Scientist: The target is a YCII-related domain-containing protein from an unclassified Amycolatopsis.

Target sequence: MRYLLTLHMNPTLWGTLTDDQKNAVYEGHGDFIKLVTETGEMVETKALAEPATTKTVQVKDGVAQTKTGGYVESEAFLCGYYVVDVESEDRAVELAAKIPDAQYTAVEVRQVVHEG

Starting minibinder: PYFLVMLFATLYYIRSLIEDLRKAINEGDLDKARFYAEQLVKAIESARGYAEYYVEWLRRNGQ

Here is the predicted structure of the unmutated complex.
Amino acid sequence: MRYLLTLHMNPTLWGTLTDDQKNAVYEGHGDFIKLVTETGEMVETKALAEPATTKTVQVKDGVAQTKTGGYVESEAFLCGYYVVDVESEDRAVELAAKIPDAQYTAVEVRQVVHEG
Amino acid sequence: PYFLVMLFATLYYIRSLIEDLRKAINEGDLDKARFYAEQLVKAIESARGYAEYYVEWLRRNGQ
């Protein structure tokens, strides 16, 4: 079963972290990548650009309208993800808890219901 | 920026892969050595991609 583990950045919170805390985040992500790659559970990971580069597009009366920023306003924003292939939802949740973002923001766990 | 987190995470992982590859070679485990070498190439490609994006990010943000 495949799960999308979504990562969120809170820039205000990040700015309060010490260098040691930031290094723990870097190392924790590295350790996570090593773990899921060696177990064969890693499918992919992507980091996304800064939220300031986000464009939201809506079509009104057949005309595309574009604004800078996300659709939903928040202090935290989607900044990346992992896709993992695991035996159960419980394993997906266990893996999500190992991602450093779970300590500082959150990791959302969402099943991929169809894989082409 | 979050992509810098992943750049540094990838550099940490590369360091781990170099040690694992060295250990696999010393132990004569050719299957593991091949696996770690393949992952090392992929990790270096990812680090290069993040570094290239960082250069472009600096250009856009007044570097």
């Amino acid at each position: 079963m495949r799960y999308l583990l979504t990562l969120h950045m809170n820039p205000t919170l990040w700015g309060t972290l010490t260098d040691d805390q930031k290094n723990a985040v870097y190392e924790g992500h590295g350790d996570f990548i090593k773990l899921v790659t060696e177990t064969g559970e890693m499918v992919e990971t992507k980091a996304l650009a800064e939220p300031a580069t986000t464009k939201t597009v809506q079509v009104k009366d057949g005309v595309a309208q574009t604004k800078t920023g996300g659709y939903v306003e928040s202090e935290a924003f989607l900044c990346g993800y992992y896709v993992v292939d695991v035996e159960s939802e419980d394993r997906a949740v266990e893996l999500a808890a190992k991602i450093p973002d779970a300590q500082y923001t959150a990791v959302e766990v969402r099943q991929v219901v169809h894989e082409g | 920026p979050y992509f810098l987190v992943m750049l540094f995470a990838t550099l940490y992982y590369i360091r781990s892969l170099i040690e694992d590859l060295r250990k696999a070679i010393n132990e004569g485990d050719l299957d593991k050595a091949r696996f770690y070498a393949e992952q090392l190439v992929k990790a270096i490609e990812s680090a290069r991609g993040y570094a290239e994006y960082y250069v472009e990010w600096l250009r856009r943000n007044g570097q």

Nothing here is measured in a lab: structures and outcomes alike are computed predictions.

Should P1V/Y2G/A9R/Y12F in the binder be avoided?

Colleague: Yes, predicted binding drops. R9 adds hydrogen bonds to target T45 and Y82, but G2 gives up the tyrosine's packing against target L7, M9 and C79. V1 only grazes target E50, and F12 shifts from target G30 toward Y26. The losses may outweigh the new bonds, so the starting design remains the parent.

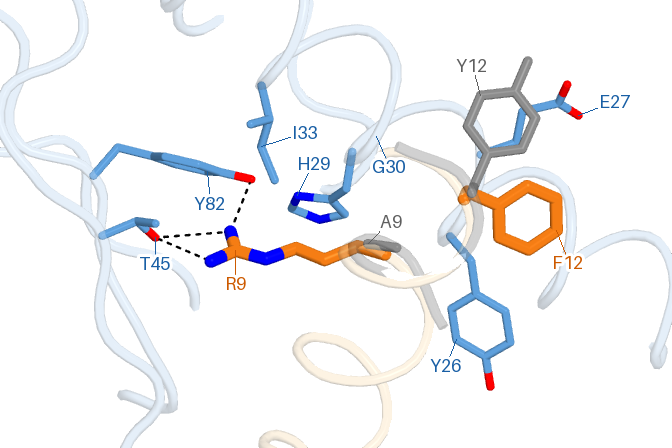
A9R and Y12F near target Y26, E27, H29, T45 and Y82, with old side chains gray, new ones orange and target residues blue. Dashes in these pictures mark polar contacts in a single prediction; the text counts only contacts that most of the models share.

Scientist: What does F8K/A9N/Y13D/D20L do to predicted affinity?

Colleague: Reduces it sharply, and the variant has no reliable placement. In the parent's first helix, F8 rests on target Y26, Y13 on target I33 and K34, and D20 forms a salt bridge with that lysine. Putting charges in place of both rings while removing the bridge could explain it.

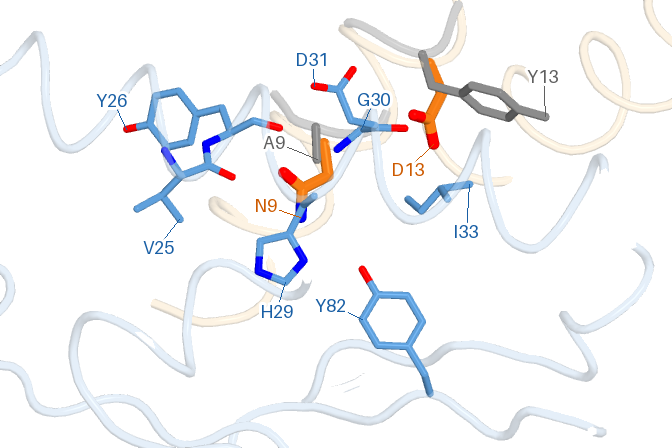
Y13D and A9N, laid onto the parent's pose, near target H29, G30 and I33.

Scientist: Quick check on P1Y/M6I/F8I/Y13L: predicted gain, loss or wash?

Colleague: A large loss, which the contacts don't explain. I6 still meets target H29 and A47, I8 meets target Y26, L13 meets target I33 and K34, and Y1 adds a backbone hydrogen bond to target E50.

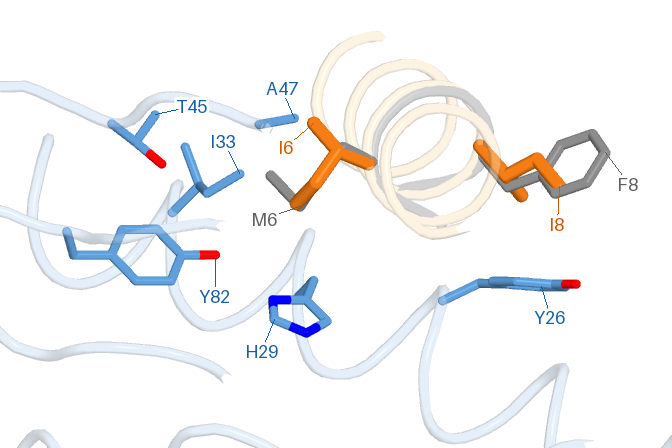
M6I and F8I near target Y26, H29 and A47.

Scientist: I'm considering ordering Y36I. Is it expected to bind better or worse than the parent?

Colleague: Worse. Y36, in the second helix, only brushes target E38, and isoleucine makes no lasting contact. Neighbouring F35 also loses target E38, so the tyrosine may help position it.

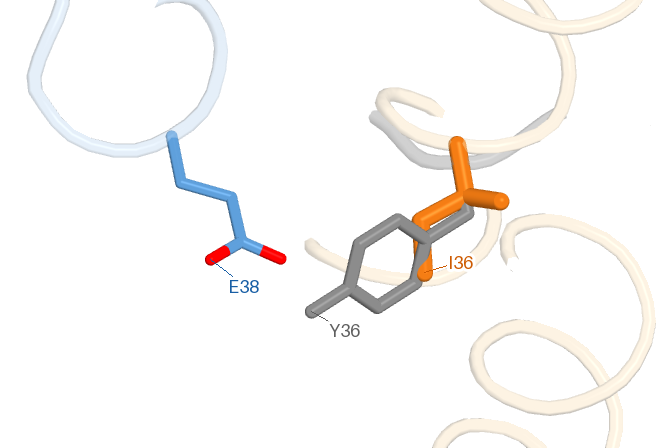
Y36I near target E38.

Scientist: Does F3L/A9L/D20P/F35M retain, exceed or fall short of the parent's predicted binding?

Colleague: Falls far short, with no dependable binding arrangement. Proline cannot keep D20's salt bridge to target K34 and may distort the first helix. Leucine might also crowd target H29, where A9 sits, but neither effect is isolated.

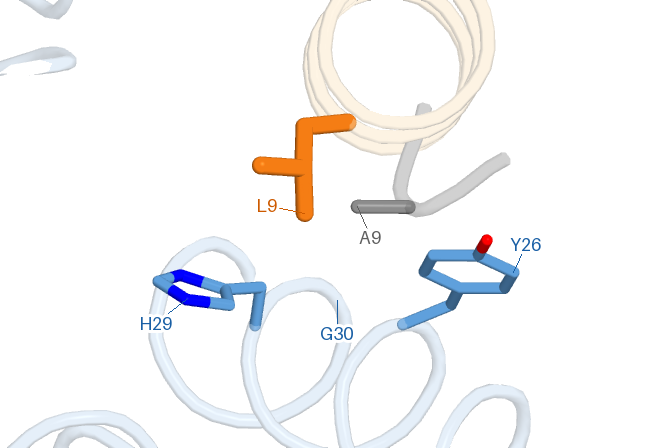
A9L near target Y26, H29 and G30.

Scientist: Choose a predicted label for F35Y: beneficial, detrimental or neutral.

Colleague: Detrimental. F35 lies against target T37 and E38, whereas tyrosine hardly reaches them, and binder Q39 loses target T37 too. The added hydroxyl seems to unsettle the fit.

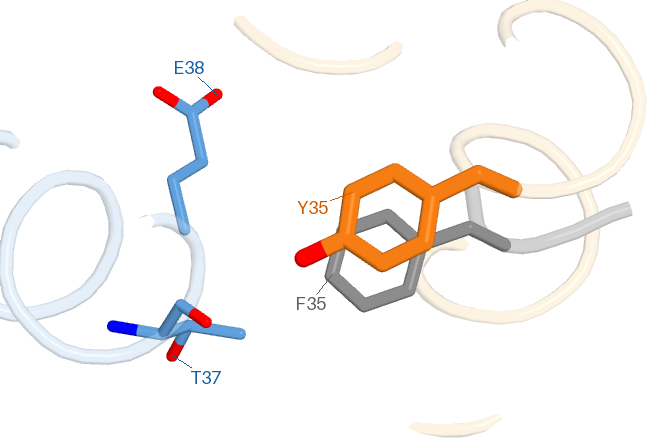
F35Y near target T37 and E38.

Scientist: Should S16L be avoided?

Colleague: No, it boosts predicted binding and becomes the parent. Serine's hydrogen bond to target K34 goes, and leucine only skims target D31 and K34, so contacts say little. Leucine's greater preference for helices may steady the first helix.

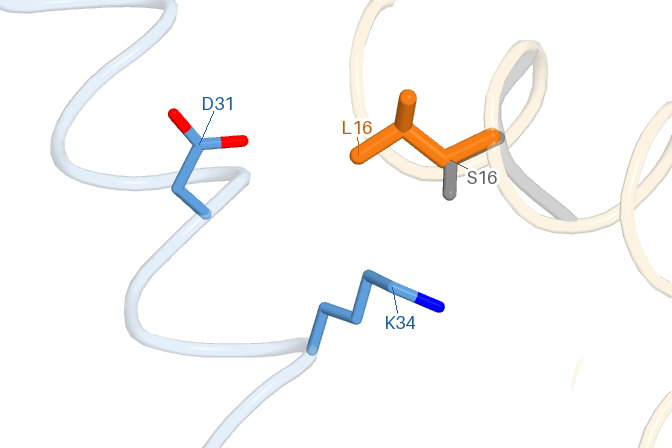
S16L near target D31 and K34.

Scientist: What does F35L do to modelled affinity?

Colleague: Reduces it greatly. Leucine loses the ring's hold on target T37 and E38. Given the tyrosine result, this spot seems to want phenylalanine's particular shape as well as its hydrophobicity.

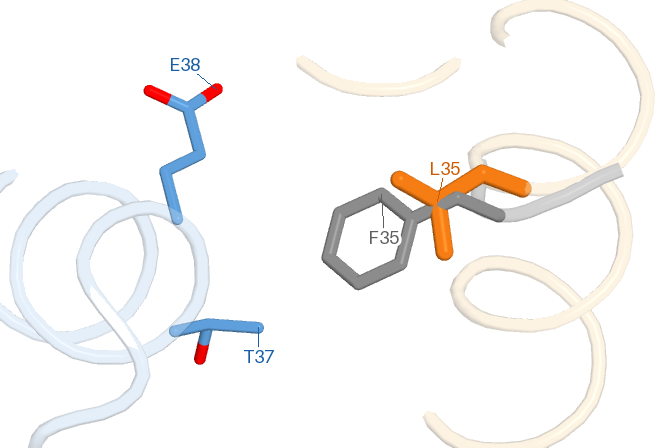
F35L near target T37 and E38.

Scientist: Y2V/V5N/F8W/D20E: predicted gain, loss or wash?

Colleague: Loss. E20 keeps the salt bridge to target K34, and W8 stays on target Y26. However, V2 lets go of target L7 and A47, and N5 puts a polar amide against target W14 and Y26. Either could cost hydrophobic packing.

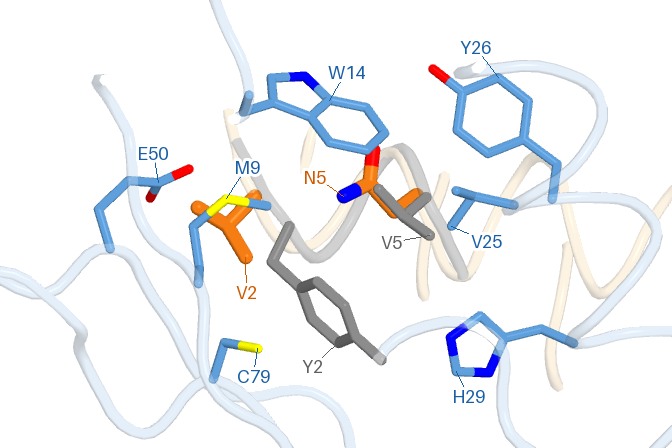
Y2V and V5N near target M9, W14, Y26, E50 and C79.

Scientist: If I order Y2T/F8W/Y12N/Y53N, should I expect better or worse binding?

Colleague: Much worse. T2 gains a backbone hydrogen bond to target E50 but leaves target L7, M9 and A47. N12 reaches the backbone of target E27 but loses G30 and D31, and N53 drops tyrosine's hydrogen bond to target E50. Three lost rings plausibly leave too little covered surface.

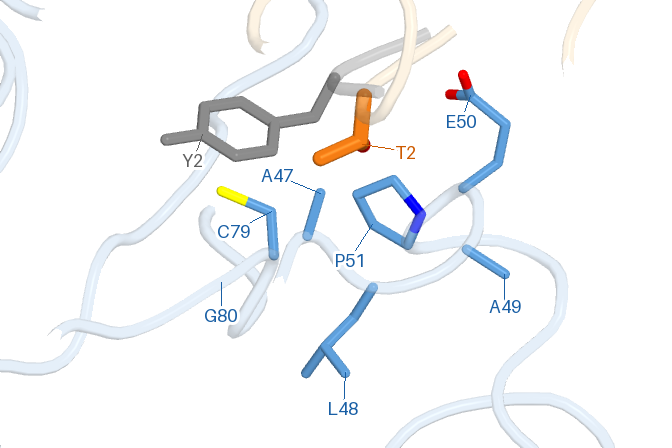
Y2T near target A47, E50 and C79.

Scientist: Does P1E/V5L/A9V/D20T retain, exceed or fall short of the parent's modelled binding?

Colleague: Falls far short, without a credible docked position. T20 lacks the charge to pair with target K34, E1 could repel target E50, and V9 might crowd target Y26 and H29. Their shares can't be separated.

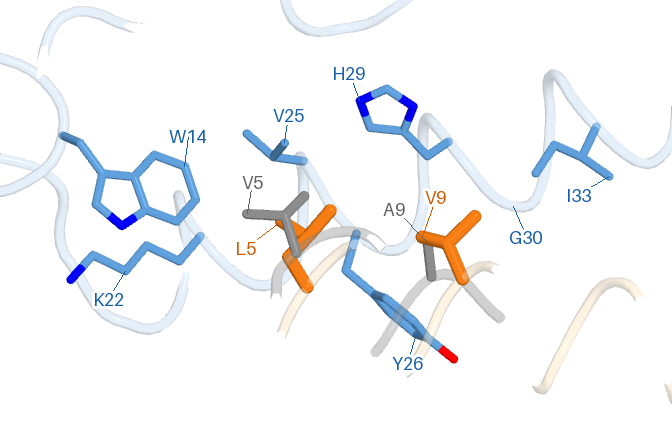
V5L and A9V near target W14, Y26 and H29.

Scientist: Is Y2S/V5W/F8M/A9G predicted to be beneficial, detrimental or neutral?

Colleague: Beneficial, and all four replacements pass into the new parent. V5 lay against target W14 and Y26. W5 instead reaches target L7, H29, K46, A47, G80 and Y82, and hydrogen-bonds to the backbone of target C79. M8 keeps target Y26, now joined by binder L4, while S2 touches target M9 and F77. The smaller S2 and G9 may make room for tryptophan, though no replacement earns the credit alone.

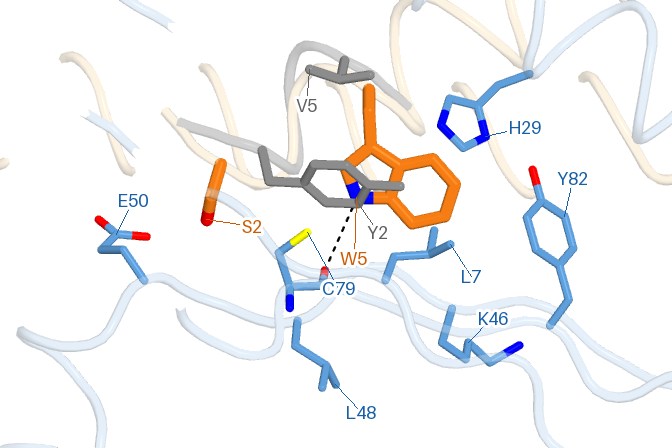
V5W and Y2S near target L7, H29, K46, C79 and Y82.

Scientist: Should Y13H be avoided?

Colleague: Yes, predicted binding drops. Histidine meets target I33 and K34 just as tyrosine does. Its smaller, more polar ring may cover their hydrocarbon surfaces less well.

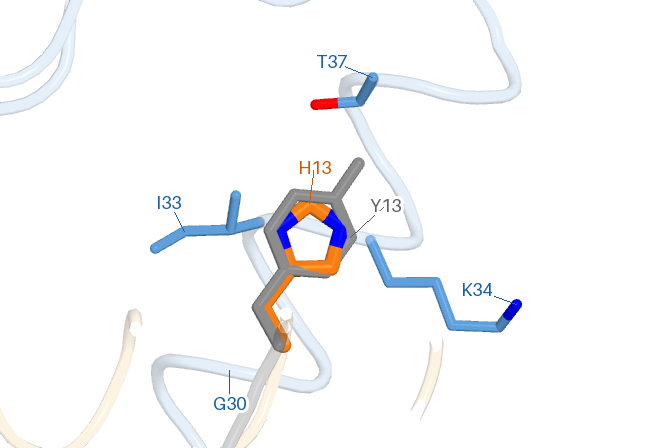
Y13H near target I33 and K34.

Scientist: What does S2W do to computed affinity?

Colleague: Reduces it steeply. W2, in the opening loop, keeps target M9 and F77 and adds A49, E50 and C79. But binder W5 loses target K46 and A47, and binder L4 leaves target Y26. Bulk here seems to displace W5.

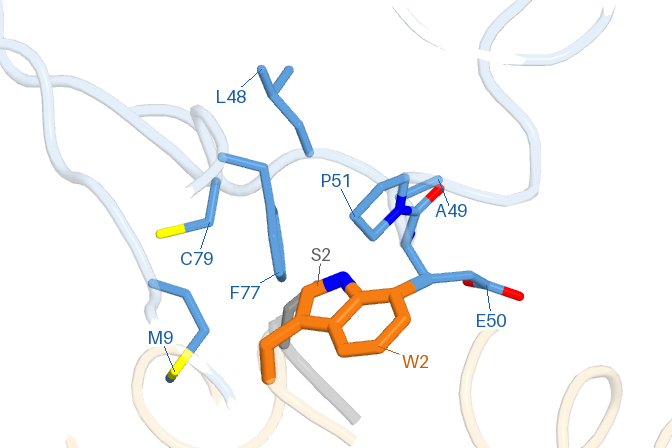
S2W near target M9, A49, E50, F77 and C79.

Scientist: And S2Y/W5T/E27D/E52R: predicted gain, loss or wash?

Colleague: A large loss. Y2 hydrogen-bonds to target H29 and D101, but T5 touches only target Y26, giving up tryptophan's whole pocket. That is the likeliest cause, since binder positions 27 and 52 make no lasting target contact before or after.

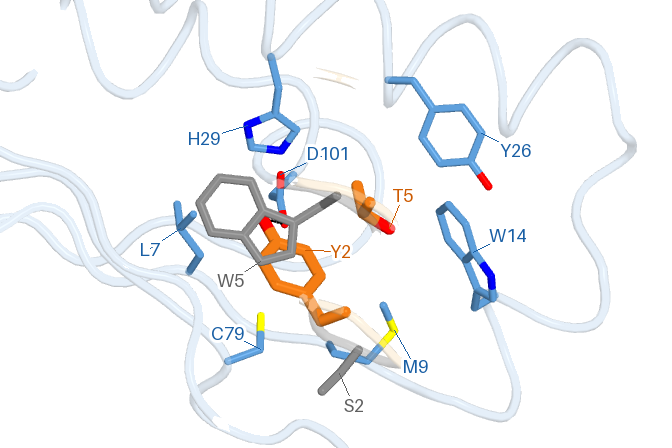
W5T and S2Y near target L7, Y26, H29, C79 and D101.

Scientist: Suppose I order F35T. Is it expected to bind better or worse?

Colleague: Far worse. Threonine loses the ring's contact with target E38, and distant binder W5 loses its hydrogen bond to target C79. F35 may help seat the whole binder.

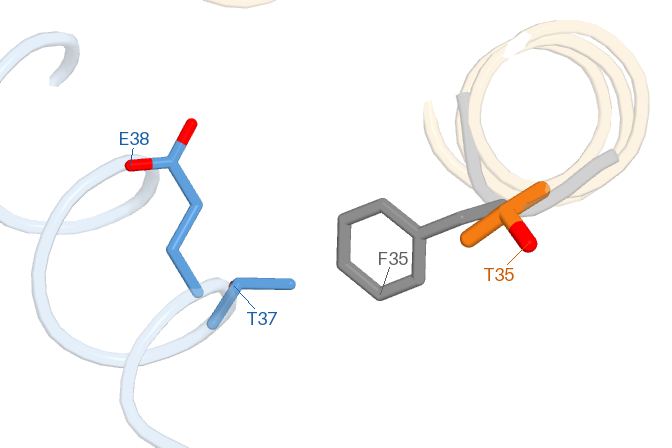
F35T near target T37 and E38.

Scientist: Does Y12A/L16S/F35Y/Q39E retain, exceed or fall short of the parent's predicted binding?

Colleague: Falls short. A12 loses target G30, S16 loosens from target K34, and Y35 and E39 only graze the target helix around T37. That fits the earlier single replacements, which favor L16 and F35.

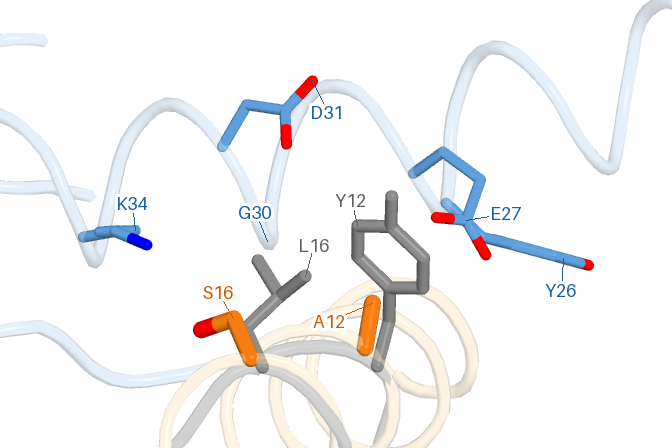
Y12A and L16S near target E27, G30 and K34.

Scientist: Which predicted label fits M6T/F35R/Y50D/W57H: beneficial, detrimental or neutral?

Colleague: Strongly detrimental, with no trustworthy placement. In the parent, M6 lies along target T45, K46 and A47, Y50 hydrogen-bonds to the backbone of target A47, and W57 to target E50. Replacing these along with F35 probably removes too many supports.

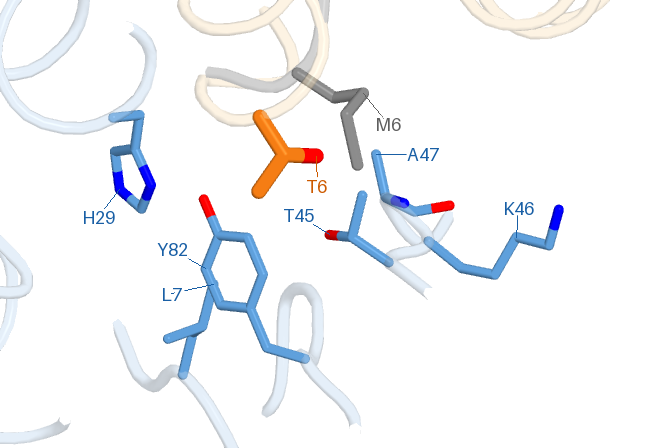
M6T near target T45, K46 and A47.

Scientist: Should L4G be avoided?

Colleague: Yes, predicted binding drops sharply. Glycine loses leucine's contact with target Y26, and binder W5 shifts toward that tyrosine, losing its hydrogen bond to target C79. Glycine may also loosen the start of the helix.

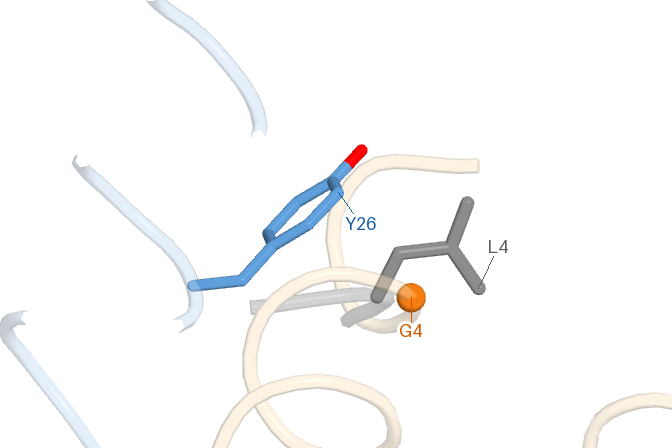
L4G near target Y26.

Scientist: Which design comes out best overall?

Colleague: The one carrying Y2S/V5W/F8M/A9G/S16L, predicted to bind far better than the start, with a confidently modelled interface.

Final sequence: PSFLWMLMGTLYYIRLLIEDLRKAINEGDLDKARFYAEQLVKAIESARGYAEYYVEWLRRNGQ

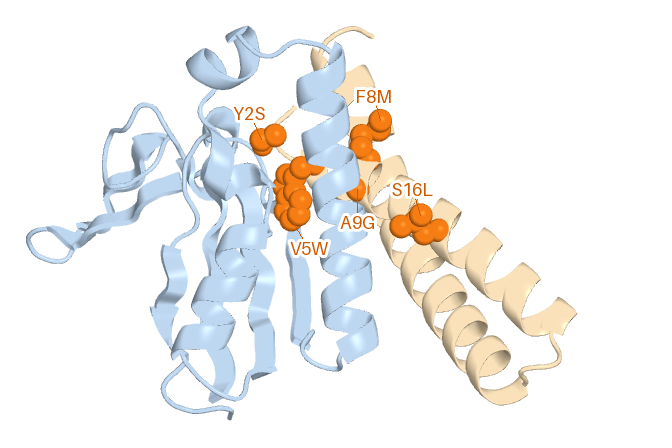
The final complex, with the target pale blue, the binder pale orange and side chains that differ from the start as orange spheres.

Scientist: What does this target want from a binder?

Colleague: The predictions favor tryptophan at binder position 5, reaching between target H29 and the strands carrying L7, A47 and Y82, with small residues at 2 and 9 alongside it. Hydrophobic L4 and M8 cover target Y26, and M6 lies along target T45 to A47. Against the target helix, they favor tyrosine at 13, leucine at 16 and phenylalanine at 35. Y12, the D20 salt bridge to target K34, and the Y50 and W57 hydrogen bonds also feature, though none is tested alone.

The predictions argue against bulk at 2 once W5 is present, glycine at 4, histidine at 13, and replacing F35 or, on the starting design, Y36. Extra contacts don't appear to help when they unseat W5.